Engineer: The target is a deaminase from Acidimicrobiia: MAAPVGPYTPAVRAGPWLVCSGQVGITPGDTPVLAEGLDAQVRQAMANVAALLEGQGLGWRDVVKATVFLADIADYVAFNEVYVEALGDHRPARSVVAVAGLPLGALVEIEVWAYSGADTGG

The starting antibody Fv, numbered sequentially along each chain, is: VH: QVQLQESGAGLVKPSETLSLTCGVAGGSIGGYLWSWIRQPPGKGLEWIGEISAKGRTYYNPSLKSRVTISVDTSKSQFSLKLSSVTAADTAVYYCARLDLIDQGYLAYAYWGQGTLVTVSS VL: DIQMTQSPSILSASVGDRVTITCRASQSIGDGLAWYQQKPGKAPTLVIYDATNLQSGVPSRFSGTESGTEFTLTISSLQPDDFATYYCQQLFKHLLTFGQGTKLEIK

In silico complex, binder last:
Amino acid sequence: MAAPVGPYTPAVRAGPWLVCSGQVGITPGDTPVLAEGLDAQVRQAMANVAALLEGQGLGWRDVVKATVFLADIADYVAFNEVYVEALGDHRPARSVVAVAGLPLGALVEIEVWAYSGADTGG
Amino acid sequence: QVQLQESGAGLVKPSETLSLTCGVAGGSIGGYLWSWIRQPPGKGLEWIGEISAKGRTYYNPSLKSRVTISVDTSKSQFSLKLSSVTAADTAVYYCARLDLIDQGYLAYAYWGQGTLVTVSS
Amino acid sequence: DIQMTQSPSILSASVGDRVTITCRASQSIGDGLAWYQQKPGKAPTLVIYDATNLQSGVPSRFSGTESGTEFTLTISSLQPDDFATYYCQQLFKHLLTFGQGTKLEIK
Repeated sequence: MAAPVGPYTPAVRAGPWLVCSGQVGITPGDTPVLAEGLDAQVRQAMANVAALLEGQGLGWRDVVKATVFLADIADYVAFNEVYVEALGDHRPARSVVAVAGLPLGALVEIEVWAYSGADTGG
Repeated sequence: QVQLQESGAGLVKPSETLSLTCGVAGGSIGGYLWSWIRQPPGKGLEWIGEISAKGRTYYNPSLKSRVTISVDTSKSQFSLKLSSVTAADTAVYYCARLDLIDQGYLAYAYWGQGTLVTVSS
Repeated sequence: DIQMTQSPSILSASVGDRVTITCRASQSIGDGLAWYQQKPGKAPTLVIYDATNLQSGVPSRFSGTESGTEFTLTISSLQPDDFATYYCQQLFKHLLTFGQGTKLEIK
């Protein structure tokens, strides 16, 4: 699990749920470097989400809800291209919204909830 | 209902710049994507590019070196400039709004009436 | 770029016929496909979005289907108002590519 950059916990387990902080497209390490361009930022943000999940023995297929924040709605199609490529056939519940701004001037931020039970549909 | 209307010169000389404006009435320009699409006489539709209210653009790679799309939110307008035109740029030019129908499905539900631009010496 | 190939290029039919127009994507586009109707001298109008969903105000004789990378537009009983050119468009990946069109003509 990556070291936190602020006054928050990157992932919190609440019973069978893993609740994750939003992830932007920064490289792992002590000094965050924002990947250049939308495609690279989406890939990095999704990789950062995967790292949080992996720290709890989970993966993207365990994600039940994703919330996506875009700096500009114009990037909706380009975001989807990378997102679908990374997820294959898995389709969690999803919200995509455009916002006034994101940390570090990021183009995208992704927040997920994952479920660690044997039955993910209930 | 939102309404879109193209305006600009219908005749442009070769090597000059084609310039069109799309006026947007009856709705907000913010929160949507605004596109230019063209159709040469007797031919199919060609996507030119799009712009958001914040000015972010995506362009057709085949036209990217010659195309500029811009937005003026205070006038509820967006525009197309296509430089160094030739006879191949003769087409009906449409402006259109890219909608997110039912909060998830992209489509062009609103189109201008189209305007013919002829490139001729 | 994703190529969208429509077939047939021209379809001759009579009022009352059931007609099907096909659009094939060169790669997966999920459900990201729209169908448009265009009459001569007019702008296109939206018929189907997300491959299968009927746009508001479009008659129920129009329907869309998908199977892998193949998409269809079907008119169950052709009416005089339906003679037009039809275009598919993928909205999955920039460039938002149109098919070349299918002209539906009276026989």

Analyst: All structures and binding effects here are predictions from modelled interfaces, not measurements.

Engineer: Is light-chain Gly30Asp predicted to weaken the interaction with the target?

Analyst: No, the predicted interaction tightens, and this variant becomes the working design. Glycine in CDR-L1 makes no lasting contact, whereas aspartate forms a salt bridge with target Arg91, the likely source of the gain. Elsewhere, heavy-chain Gly104 gains a backbone hydrogen bond to target Tyr76, and light-chain Phe92 meets target Glu81.

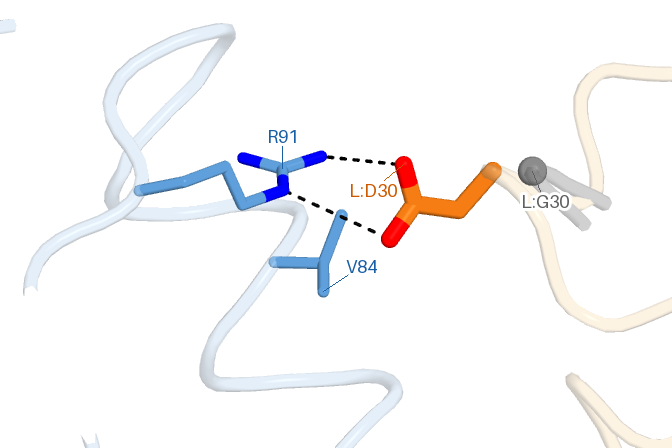
Light-chain Gly30Asp, with the old residue gray, the new one orange, and target Val84 and Arg91 blue. In every panel, a dashed line is a polar contact in that particular model; the text counts only contacts that most of the models share.

Engineer: With heavy-chain Leu33Val + Asp102Thr, would the modelled complex be more or less stable?

Analyst: More stable in the model, so both carry forward. Valine in CDR-H1 rests against target Ile73 and Ala74, as leucine does, and neither residue at CDR-H3 position 102 keeps hold of the target. The contacts don't explain the gain, and neither mutation can be credited alone.

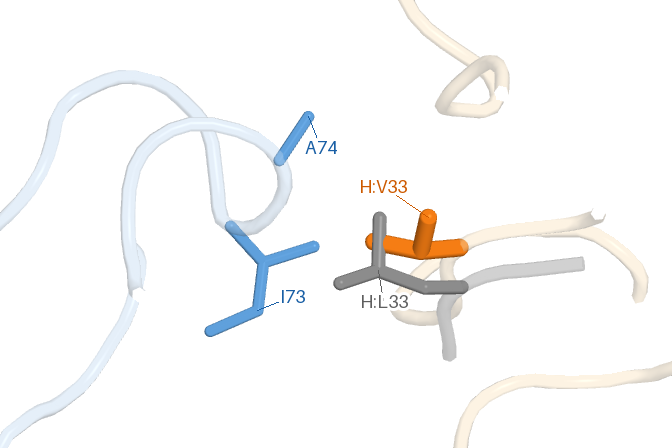
Heavy-chain Leu33Val beside target Ile73 and Ala74.

Engineer: True or false: compared with the working design, heavy-chain Lys54Val changes predicted binding very little.

Analyst: False; predicted binding deteriorates. This CDR-H2 lysine lies against target Asp72 and hydrogen-bonds to the backbone of target Ala71 and Val99. Short, nonpolar valine only grazes Asp72. Losing those bonds probably outweighs a new one from heavy-chain Gln103 to the backbone of target Val96.

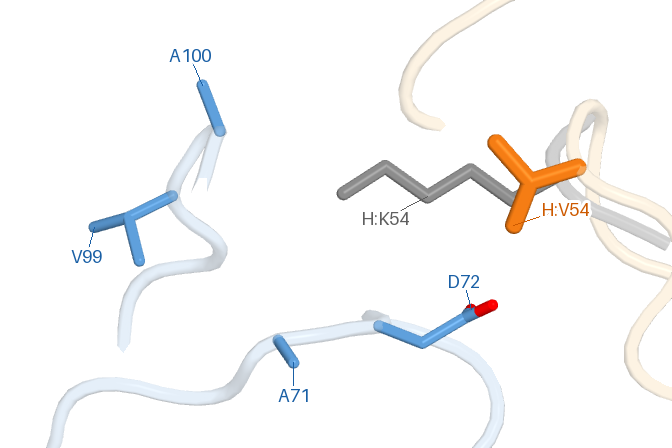
Heavy-chain Lys54Val with target Ala71, Asp72, Val99 and Ala100.

Engineer: Does heavy-chain Ser52Lys weaken the computed interaction?

Analyst: Yes, it is predicted to weaken greatly. The CDR-H2 serine hydrogen-bonds to target Asp72. Lysine might seem a good partner for that acid, but may be too long for the space. That is tentative, because the variant cannot be placed reliably on the target.

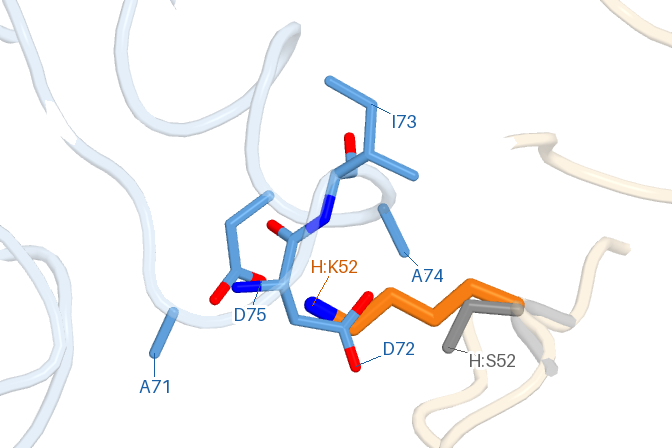
Heavy-chain Ser52Lys, overlaid on the working design's pose, near target Ala71 through Asp75.

Engineer: Would heavy-chain Gly104Leu make the predicted complex more or less stable?

Analyst: About equally stable by prediction, so glycine stays. This CDR-H3 position bonds to target Tyr76 through its backbone, which leucine also does. The added side chain finds no new partner, and heavy-chain Leu100 loses contact with target Ile73.

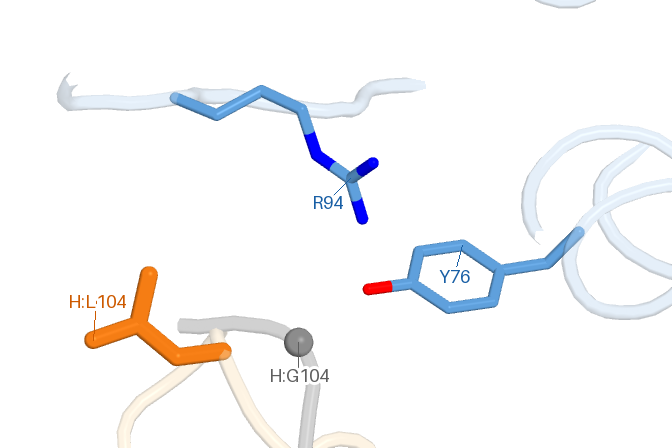
Heavy-chain Gly104Leu with target Tyr76 and Arg94.

Engineer: True or false: heavy-chain Leu106Met makes little difference to modelled binding.

Analyst: False; modelled binding improves, and methionine joins the working design. Leucine in CDR-H3 touches target Tyr76, while the longer, more flexible methionine also reaches target Ile73. Heavy-chain Gln103 gains hydrogen bonds from its backbone to target Tyr76 and Arg94, and also bonds to the backbone of target Val96. Together these seem to outweigh the contacts lost between heavy-chain Leu100 and target Ile73, and between light-chain Leu96 and target Val77.

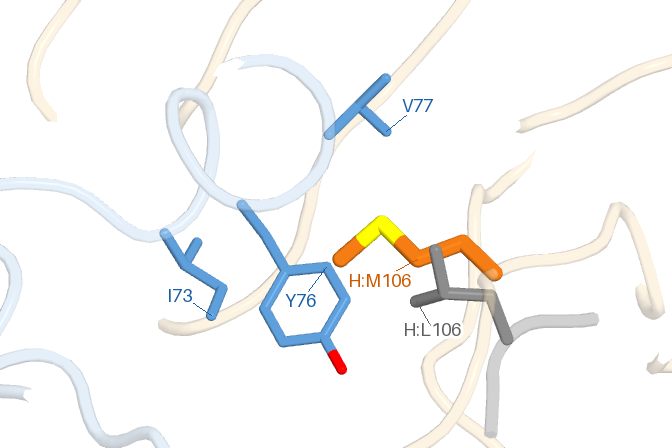
Heavy-chain Leu106Met beside target Ile73, Tyr76 and Val77.

Engineer: Is light-chain Asp30His expected to weaken the interaction?

Analyst: No, the predicted interaction is essentially unaffected, and aspartate stays. Histidine keeps the contact that aspartate now makes with target Val84 but loses the salt bridge to target Arg91. Heavy-chain Arg56 also gains packing against target Asp75. The bridge to Arg91 therefore looks dispensable in this setting.

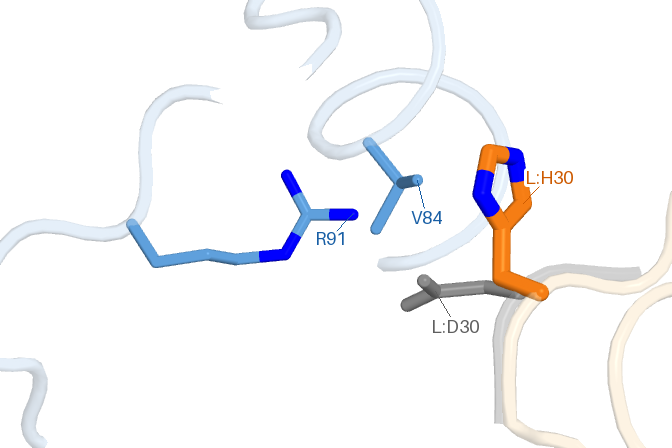
Light-chain Asp30His with target Val84 and Arg91.

Engineer: If heavy-chain Met106Gly went in, would the computed complex be more or less stable?

Analyst: Less stable, as computed. Glycine has no side chain to cover target Ile73 and Tyr76, which suggests that methionine's hydrophobic packing matters. Heavy-chain Gln103 also loses its backbone bond to target Arg94, and light-chain Asp30 its contact with target Val84.

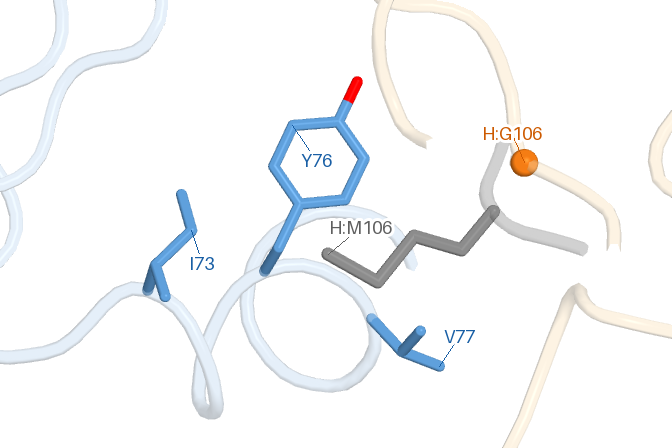
Heavy-chain Met106Gly near target Ile73, Tyr76 and Val77.

Engineer: True or false: heavy-chain Ser52Tyr + light-chain Phe92Arg leaves predicted binding much as it is.

Analyst: False; predicted binding deteriorates sharply. In the working design, the serine bonds to target Asp72 and the CDR-L3 phenylalanine lies across target Glu81 and Val84. The variant has no dependable pose, so its contacts are unknown. Crowding by tyrosine or loss of the phenylalanine's packing could be responsible, but the effects cannot be separated.

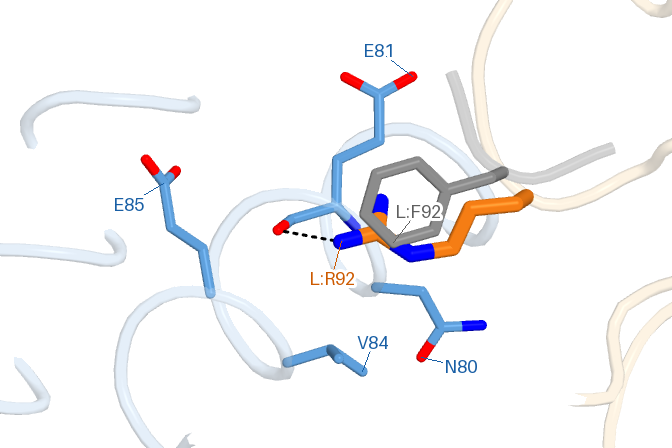
Light-chain Phe92Arg with target Asn80, Glu81, Val84 and Glu85.

Engineer: Does heavy-chain Lys54Arg weaken the modelled interaction?

Analyst: No, it is essentially unchanged in the model, so lysine remains. Arginine preserves the hydrogen bonds to the backbone of target Ala71 and Val99, while leaning on target Ala100 instead of Asp72. Either long, positively charged donor appears able to reach that backbone.

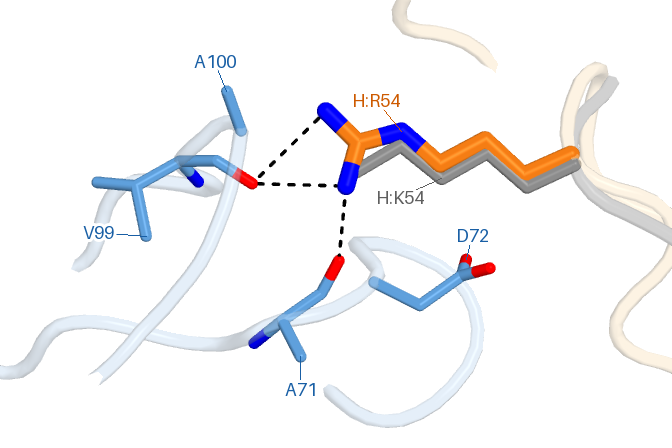
Heavy-chain Lys54Arg beside target Ala71, Asp72, Val99 and Ala100.

Engineer: Would light-chain Leu91Trp leave the predicted complex more or less stable?

Analyst: Far less stable, by prediction. The CDR-L3 leucine only brushes target Val77, and tryptophan only brushes target Tyr76 and Val77. Light-chain Phe92 loses contact with target Glu81, while light-chain His94 gains contact with target Ala78. The bulky ring may disturb its own loop, but these small shifts don't explain so large a loss.

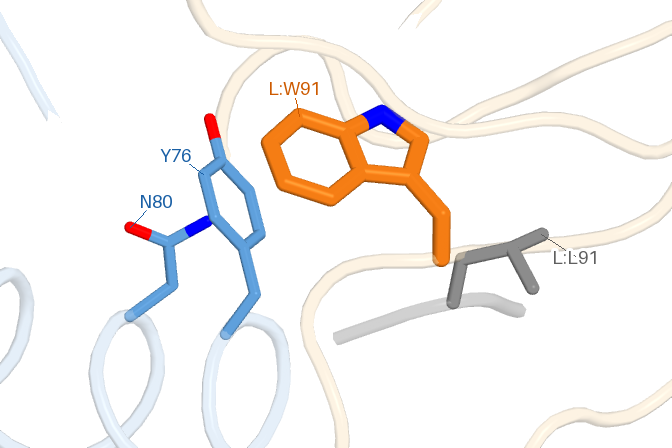
Light-chain Leu91Trp with target Tyr76 and Asn80.

Engineer: True or false: heavy-chain Ser52His has little effect on computed binding.

Analyst: False; computed binding is much worse. Histidine gives up serine's bond to target Asp72, instead bonding to target Asp75 and touching Ala74. Heavy-chain Lys54 loses its hold on target Ala71 and Asp72, and heavy-chain Val33 on target Ile73, although heavy-chain Gln103 gains packing against target Val96. The larger residue seems to push its neighbours out of place.

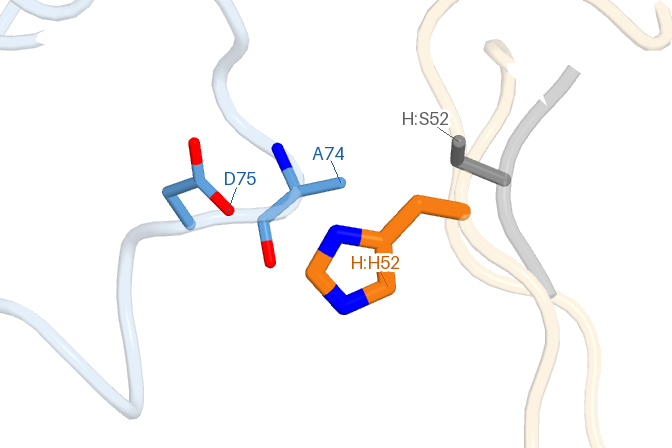
Heavy-chain Ser52His, with the earlier binder overlaid on the new pose, near target Ala74 and Asp75.

Engineer: Is heavy-chain Tyr58Arg predicted to weaken the interaction?

Analyst: No, predicted binding is about the same, and tyrosine stays. Its hydrogen bond from CDR-H2 to target Asp75 gives way to a salt bridge, plus a bond to the backbone of target Ala74. The cost of stripping water from a charged group may cancel the benefit.

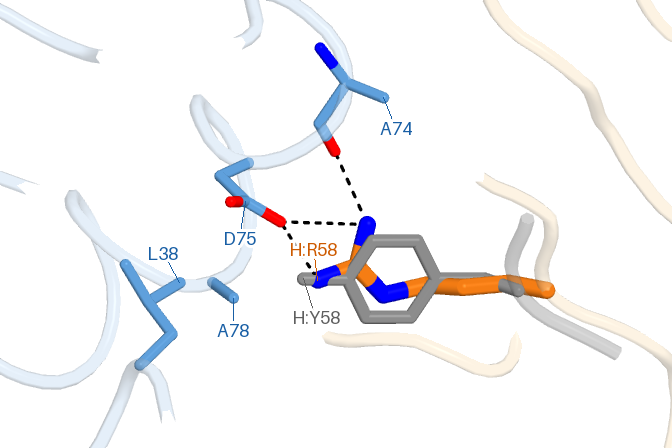
Heavy-chain Tyr58Arg with target Leu38, Ala74, Asp75 and Ala78.

Engineer: With heavy-chain Arg56Lys, would the modelled complex be more or less stable?

Analyst: About equally stable in the model, so arginine is kept. At this CDR-H2 position, both residues rest against target Asp72 and Ala74 and form a salt bridge with target Asp75. A positive charge on a long side chain appears sufficient.

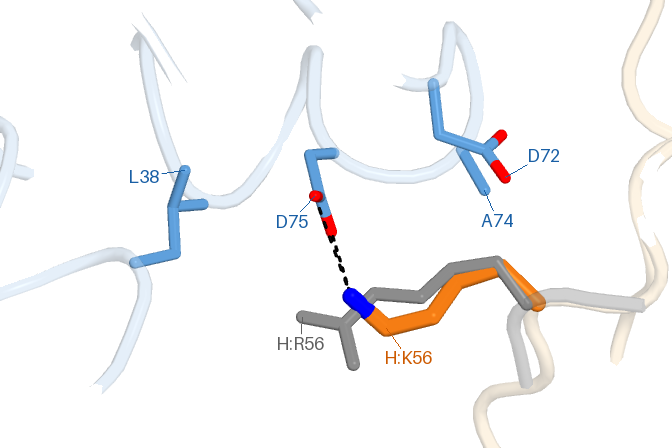
Heavy-chain Arg56Lys near target Leu38, Asp72, Ala74 and Asp75.

Engineer: True or false: heavy-chain Gly31Tyr + Arg56Tyr hardly alters predicted binding.

Analyst: False; predicted binding deteriorates. CDR-H1 position 31 only skims target Ile73 with either residue. Tyrosine at heavy-chain 56 still touches target Asp72 but loses Ala74 and the salt bridge to Asp75. The missing charge is a plausible cause, though neither mutation is tested alone.

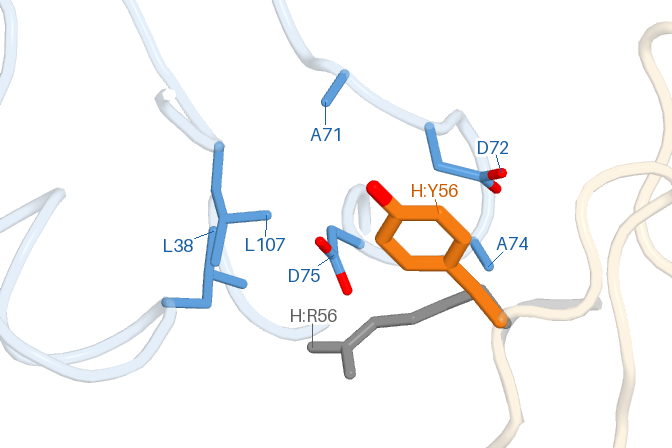
Heavy-chain Arg56Tyr with target residues including Asp72, Ala74 and Asp75.

Engineer: Does heavy-chain Lys54Tyr weaken the computed interaction?

Analyst: Yes, the computed interaction weakens, so lysine stays. Tyrosine makes only glancing contact with target Asp72 and loses the bonds to the backbone of target Ala71 and Val99. Its hydroxyl can donate a hydrogen bond, but the rigid ring probably cannot position it as lysine and arginine position their tips.

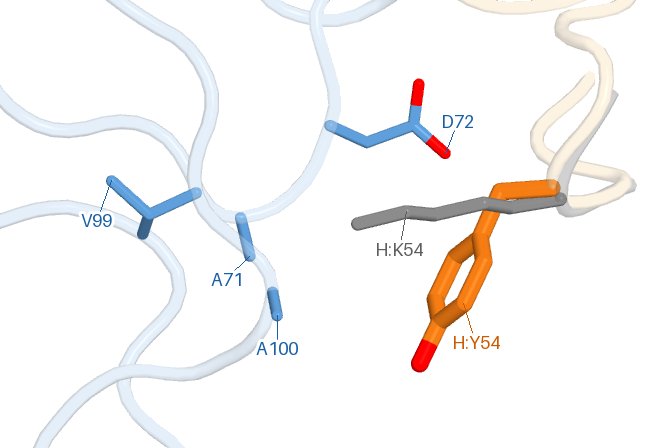
Heavy-chain Lys54Tyr beside target Ala71, Asp72, Val99 and Ala100.

Engineer: Which design ranks best overall?

Analyst: The one carrying light-chain Gly30Asp and heavy-chain Leu33Val + Asp102Thr + Leu106Met. It is predicted to bind far better than the start, and its interface is modelled with confidence. Its sequence is: VH: QVQLQESGAGLVKPSETLSLTCGVAGGSIGGYVWSWIRQPPGKGLEWIGEISAKGRTYYNPSLKSRVTISVDTSKSQFSLKLSSVTAADTAVYYCARLDLITQGYMAYAYWGQGTLVTVSS VL: DIQMTQSPSILSASVGDRVTITCRASQSIDDGLAWYQQKPGKAPTLVIYDATNLQSGVPSRFSGTESGTEFTLTISSLQPDDFATYYCQQLFKHLLTFGQGTKLEIK

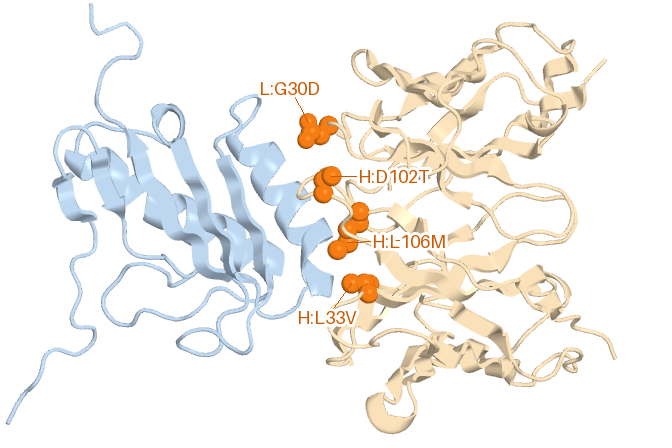
The whole final complex, with the target pale blue, the binder pale orange and the side chains that differ from the start as orange spheres.

Engineer: What does this target want from a binder?

Analyst: Around target Asp72 and Asp75, the predictions favor a polar, positively charged heavy-chain CDR-H2. That means a small serine at 52, lysine or arginine at 54 to reach the target backbone, either of those at 56 to pair with Asp75, and tyrosine or arginine at 58.

Over target Ile73, Ala74 and Tyr76, they favor hydrophobic packing from heavy-chain Val33, Leu100 and especially Met106, supported by hydrogen bonds from heavy-chain Gln103 and Gly104. Light-chain Phe92, Lys93 and His94 cover target Val77, Glu81 and Val84 along the helix, and light-chain 30 accepts aspartate or histidine.

They disfavor large residues at heavy-chain 52, valine or tyrosine at heavy-chain 54, glycine at heavy-chain 106 and tryptophan at light-chain 91. Less certainly, they also argue against removing the charge at heavy-chain 56.